# Substitutions in a nanobody directed at a dodecin domain

The target was a bacterial dodecin domain-containing protein.

Target sequence: MAVAKTLEIISSSTESIEAAVREGIAKAGETIHDIQEAWVQSTKALVNDNKVVEWRVTLKITFIVK

Starting nanobody: EVQLVESGGGLVQPGGSLRLSCAASGFEVDLAAVSWVRQAPGKGLEWIGRIDLLGRTYYNPSLKSLVTISRDNSKNTLYLQMNSLRAEDTATYYCAKDRAALLPPGLPPEFDYWGQGTTVTVSS

Backbone model:
Amino acid sequence: MAVAKTLEIISSSTESIEAAVREGIAKAGETIHDIQEAWVQSTKALVNDNKVVEWRVTLKITFIVK
Amino acid sequence: EVQLVESGGGLVQPGGSLRLSCAASGFEVDLAAVSWVRQAPGKGLEWIGRIDLLGRTYYNPSLKSLVTISRDNSKNTLYLQMNSLRAEDTATYYCAKDRAALLPPGLPPEFDYWGQGTTVTVSS
Repeated sequence: MAVAKTLEIISSSTESIEAAVREGIAKAGETIHDIQEAWVQSTKALVNDNKVVEWRVTLKITFIVK
Repeated sequence: EVQLVESGGGLVQPGGSLRLSCAASGFEVDLAAVSWVRQAPGKGLEWIGRIDLLGRTYYNPSLKSLVTISRDNSKNTLYLQMNSLRAEDTATYYCAKDRAALLPPGLPPEFDYWGQGTTVTVSS
């Protein structure tokens, strides 16, 4: 019987929201096997001098624990 | 229920060393980010460092040379090793679980669970 668990991850990228999500999942995957989905709970643009300098995402990762 | 219990505090002489323990229950320490935080008498909270989901450690730059954070996943326990202790290191030391298991370096943590603390007194 497999059990699903969730974890919260905060990830960022200077490139894009998509990059922040992809990199967050990839980094979590260094420790967590069988990641099934990630809920993009929030997206923030970090601003300096009226320019977006970073995208930050909060992810809820669902994975299977055997 | 999530619990964090610190231990290992006490009286130590200047120049001495001490290892604090943080026993966790209700979650796995290797699937979380957990920090050590201290509060000197009459002062605010000072973040010491963290170990995250990936096992990476991050430290307050002002304390980096004095402390080492580690964990033993088989005992579900974190450790704070402190060396070359000074009177200014007298404080109550807490471990605190971050809401996020992984976060960018430099982002201020948000803690959802705290231990009750263990007191370290550095005195001759």

All structures and outcomes described here were predicted by computation rather than measured.

## Step 1: L53A and L54Y

In the binder's CDR2, L53 rested against target A28, T31 and I32, with a backbone hydrogen bond to T31, while L54 lay against target K27. Upon substitution, the complex was predicted to form far less readily. No reliable pose emerged, so contacts could not explain the result, although alanine may have left a hydrophobic patch unfilled.

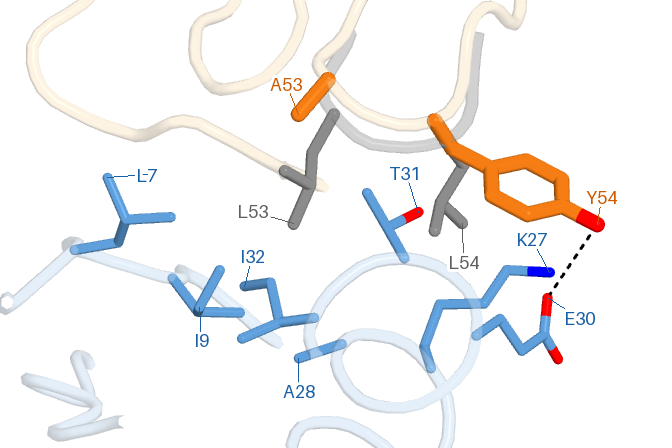
L53A and L54Y near target K27, A28, T31 and I32, with old side chains gray, new ones orange and target residues blue. Throughout, dashed lines are the polar contacts of just the one model drawn; only those that persist from model to model count as bonds in the text.

## Step 2: L102T and L103N

In CDR3, L102 contacted target I9 and K27 and formed a backbone-to-backbone hydrogen bond with target I10, which binder L103 only grazed. The predicted effect on affinity was strongly detrimental. The variant could not be placed with confidence. Two polar side chains probably suited this hydrophobic stretch of strand poorly.

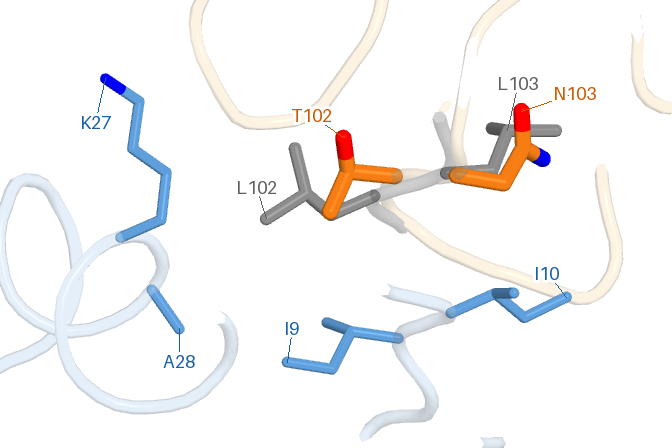
L102T and L103N beside target I9, I10 and K27.

## Step 3: L103P and L107A

Binder L103 brushed target I10, whereas L107, also in CDR3, packed against target I10 and R56. According to the model, the pair likely diminished binding. P103 made no lasting contact and A107 scarcely reached target R56, while binder P104 traded target S11 for R56. Reduced cover over I10 was one plausible cause.

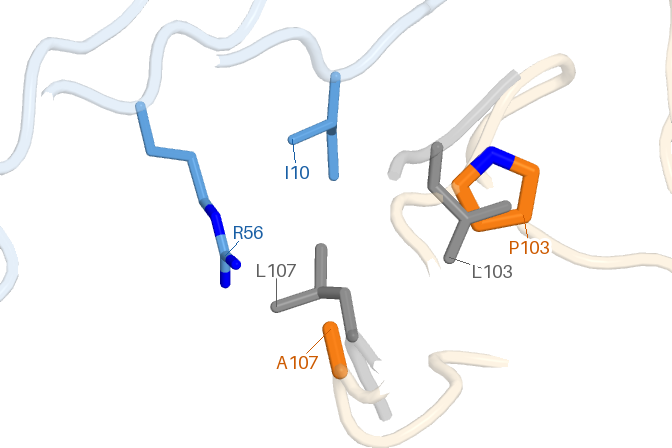
L103P and L107A with target I10 and R56.

## Step 4: L107Q

The same leucine, lying against target I10 and R56, was replaced alone. The model suggested higher affinity than before, and this variant succeeded the starting design as the incumbent.

Q107 kept the I10 contact and hydrogen-bonded to target R56. Nearby, binder P104 gained packing against target S12 and R56, and binder P105 a backbone hydrogen bond to that arginine. Glutamine apparently combined enough length to cover I10 with a polar tip suited to arginine.

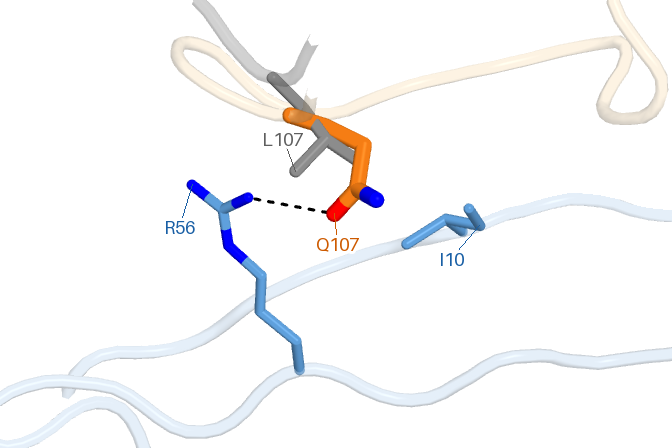
L107Q with target I10 and R56.

## Step 5: L53Q

Binder L53 occupied the patch formed by target A28, T31 and I32, at the end of a helix. Relative to the incumbent, the variant was expected to bind far worse. Q53 hydrogen-bonded to T31 but lost the packing. The exchange that had helped beside an arginine seemed unsuited to this largely nonpolar site.

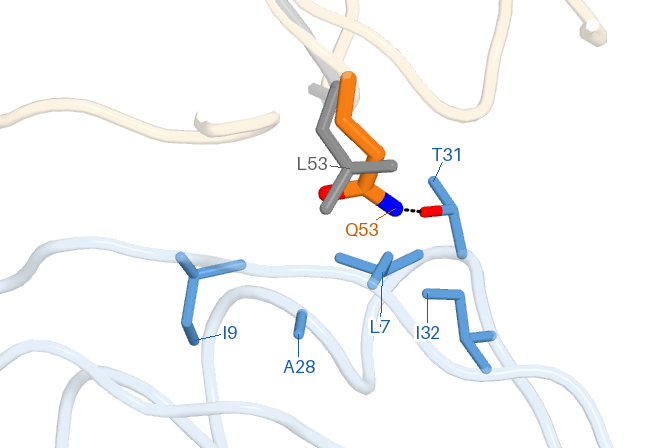
L53Q among target A28, T31 and I32.

## Step 6: L102P and P104L

Binder L102 touched target I9 and paired with the backbone of I10, while binder P104 lay across target I10, S11, S12 and R56. With both substitutions in place, the modelled binder fell far short of the incumbent. It had no dependable pose. Proline lacks an amide hydrogen and may have broken the backbone pairing at 102, but P104L could also have contributed.

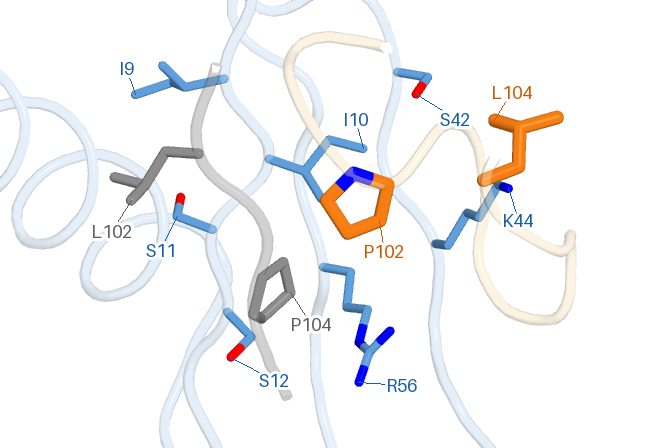
L102P and P104L, laid onto the earlier design's pose, near target I9, I10, S11, S12 and R56.

## Step 7: L53Y and P105E

Binder L53 covered target A28, T31 and I32, and binder P105 made a backbone hydrogen bond to target R56. After these substitutions, the complex was computed to form much less readily. E105 preserved that bond, but Y53 left the patch for target L7, and binder L54 picked up contact with target T31. The aromatic ring was possibly too large for the leucine's place.

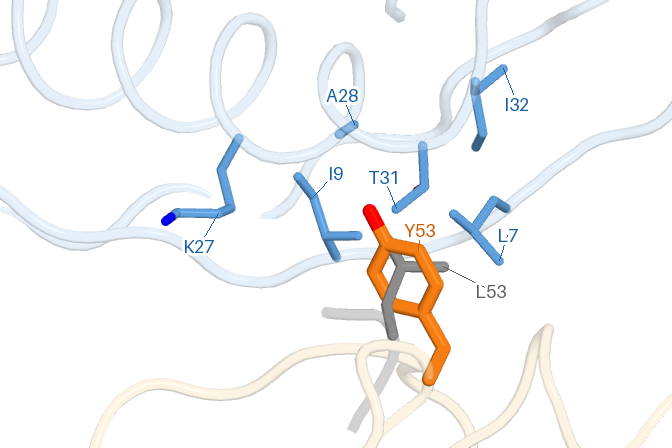
L53Y with target L7, A28, T31 and I32.

## Step 8: L103I and P105E

Binder L103 skimmed target I10, and P105 engaged target R56 through a backbone hydrogen bond. Essentially no effect on affinity was expected, and the incumbent stayed. Both contacts persisted, while binder A100 and L102 gained packing on target I9 and A28, respectively. Tolerance of P105E here pointed to L53Y as the main liability in step 7.

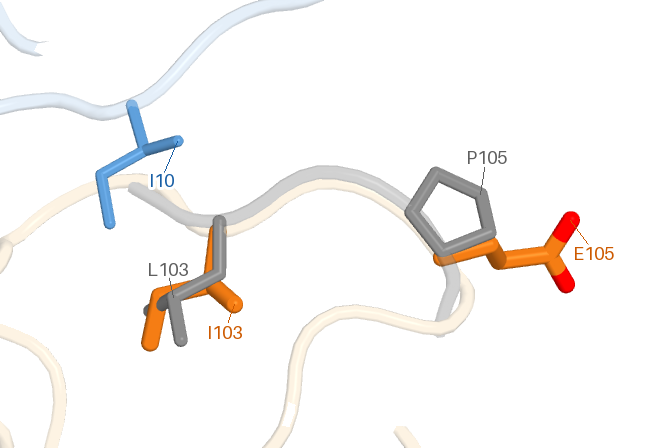
L103I and P105E with target I10.

## Step 9: R99E and L102I

In CDR3, R99 packed against target E8 and formed a salt bridge with it, while L102 engaged target I9 and I10. The model indicated that binding likely weakened.

E99 faced E8 with a like charge, making repulsion a reasonable explanation. I102 kept the leucine's contacts and added target A28, but binder L53 lost its A28 packing and its hydrogen bond to target T31, so the cost may have been shared.

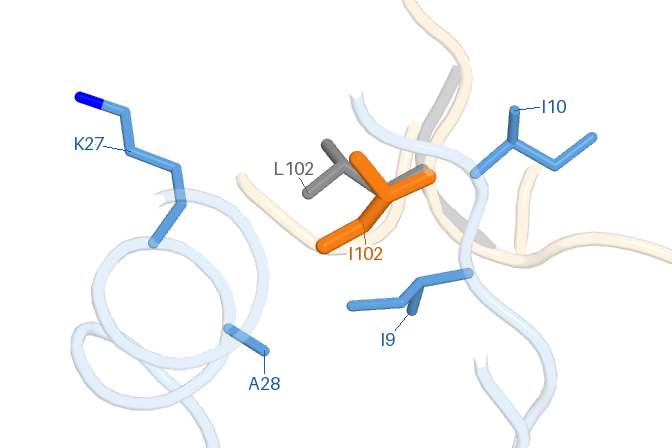
L102I beside target I9, I10, K27 and A28.

## Step 10: R99Y and G106Y

Binder R99 paired with target E8, whereas G106, further along CDR3, hardly met target R56. Modelled affinity ended far lower than before.

Y99 lay against target E8 and I10 without a salt bridge. Y106 hydrogen-bonded to target S12 and E54 and packed against E54 and R56. However, binder A100 lost target E8, and binder P104 lost target S12 and R56. The new contacts apparently could not repay the missing charge pair and the disturbed loop packing.

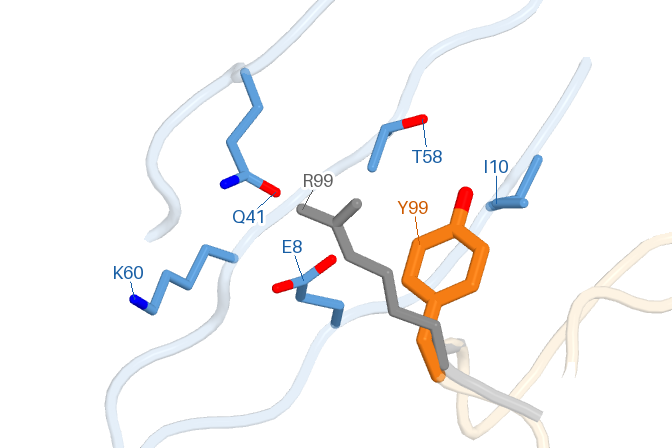
R99Y near target E8, I10, Q41, T58 and K60.

## Step 11: L54I and L102V

Binder L54 leaned on target K27, and binder L102 on target I9. Against the incumbent, the variant was predicted to bind worse. Both replacements retained their contacts, yet binder L53 again lost its packing on target A28 and its bond to T31. As in step 9, a β-branched residue at 102 accompanied this loss, hinting that its shape influenced how CDR2 sat.

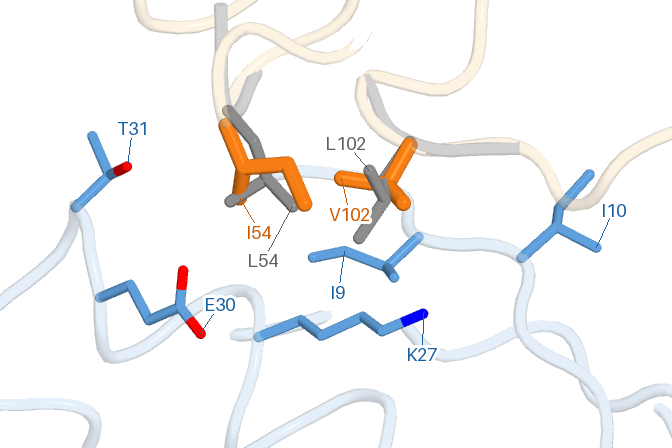
L54I and L102V with target I9, I10, K27 and T31.

## Step 12: Q107G

Binder Q107 covered target I10 and hydrogen-bonded to target R56. With glycine in place, the binder appeared in the model to underperform the incumbent. G107 barely reached the arginine, and the contacts that binder P104 and P105 had gained in step 4 disappeared. The glutamine thus seemed to support the neighboring loop as well.

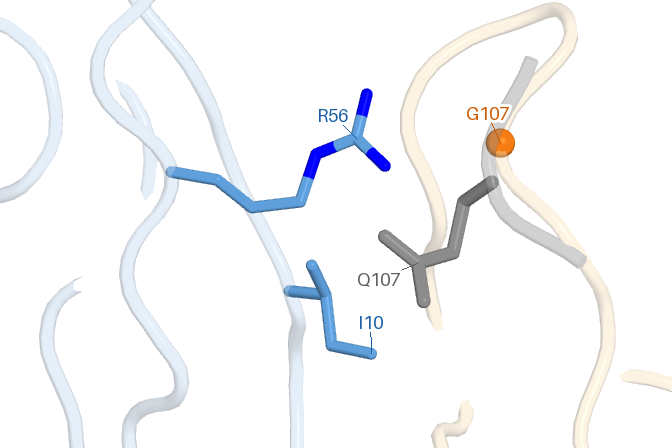
Q107G with target I10 and R56.

## Step 13: E28Q and L103I

In CDR1, E28 formed a salt bridge with target K5, while binder L103 lightly touched target I10. Upon substitution, the complex was predicted to form about as readily, and neither change was kept. Q28 only grazed K5, I103 behaved like the leucine, and binder A100 gained contact with target I9. The salt bridge seemed to contribute little.

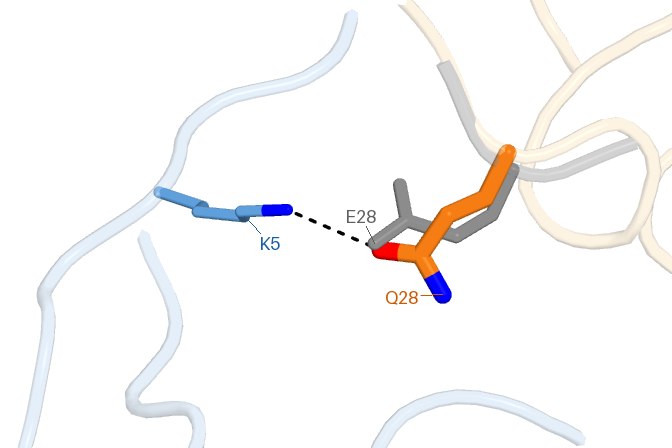
E28Q beside target K5.

## Step 14: R56E and A100Y

The binder's own R56, in CDR2, stood near the like charge of target K27, and A100 in CDR3 touched target E8 and I10. The computed effect on affinity was beneficial, and the variant became the incumbent.

Y100 extended across target E8, I9, I10 and T58, whereas E56 held no stable contact. Broader coverage of the strands, relief of repulsion, or both could have produced the gain.

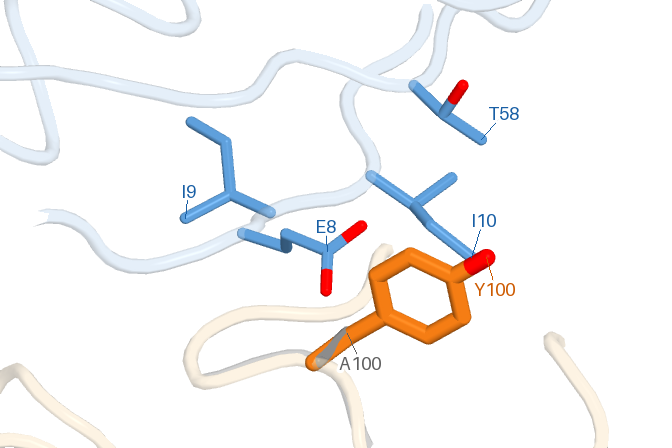
A100Y with target E8, I9, I10 and T58.

## Step 15: E28W and L102W

Binder E28 paired with target K5, and binder L102 met target I9 and the backbone of I10. By the model's account, the two tryptophans likely diminished binding. W28 found no steady partner. W102 kept the leucine's contacts and added packing on I10, but binder L53 lost target I32. Since the K5 bridge had seemed dispensable, crowding from position 102 was a plausible cause, though not an isolated one.

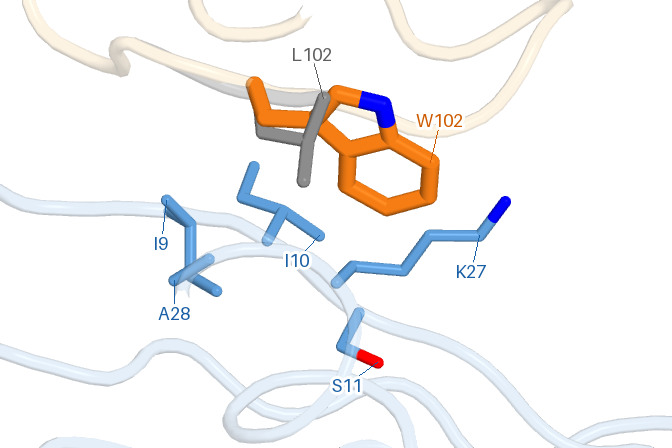
L102W near target I9, I10, K27 and A28.

## Step 16: L54N and P108E

Binder L54 rested on target K27, while P108 in CDR3 had no consistent contact. The model placed affinity higher than before, and both substitutions were retained.

N54 hydrogen-bonded to target T31 and the backbone of K27, while E108 remained unengaged. Binder E56 now formed a salt bridge with target K27, despite approaching the like charge of target E30, and binder L102 gained target A28. A better polar match to the helix probably helped, although the two substitutions were not tested separately.

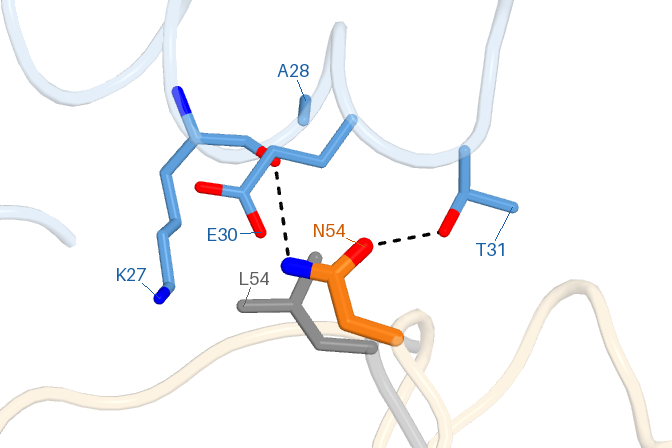
L54N beside target K27, A28, E30 and T31.

## The resulting design

The best design carried L54N, R56E, A100Y, L107Q and P108E. It was predicted to bind far better than the starting nanobody, with a confidently modelled interface.

Final sequence: EVQLVESGGGLVQPGGSLRLSCAASGFEVDLAAVSWVRQAPGKGLEWIGRIDLNGETYYNPSLKSLVTISRDNSKNTLYLQMNSLRAEDTATYYCAKDRYALLPPGQEPEFDYWGQGTTVTVSS

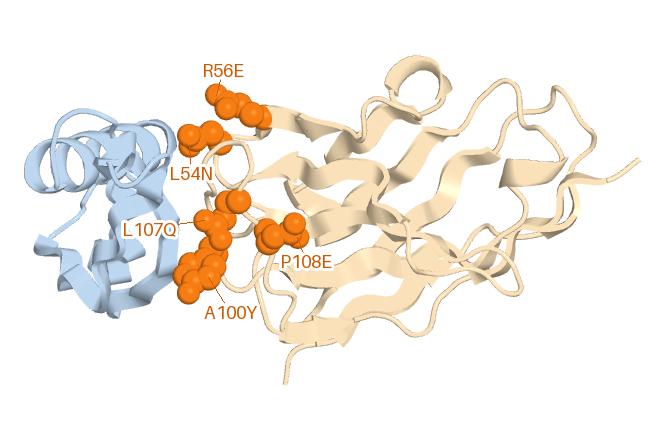
The whole final complex, with the target pale blue, the binder pale orange and the side chains that differ from the start as orange spheres.

## What the predictions favored

The predictions favored a CDR3 that paired with the target's strand, with the backbones of binder A101 and L102 bonded to target E8 and I10. Around this pairing, the preferred binder offered a positive R99 to target E8 and an aromatic Y100 to the strand surface. It kept P104 against target I10, S12 and R56, and placed the long, polar Q107 beside that arginine.

At the target's helix, leucine at binder position 53 fared better than every alternative tried. The best design surrounded it with a hydrogen-bonding asparagine at 54 and an acidic residue at 56, though each, like Y100, arrived with a second substitution. Binder positions 28, 103 and 105 tolerated some change.

The predictions disfavored designs that made binder position 53 small, polar or aromatic, removed the positive charge at 99, replaced the leucine at 102, or shortened the side chain at 107. Added bulk at 104 or 106 appeared only in pairs that fared poorly.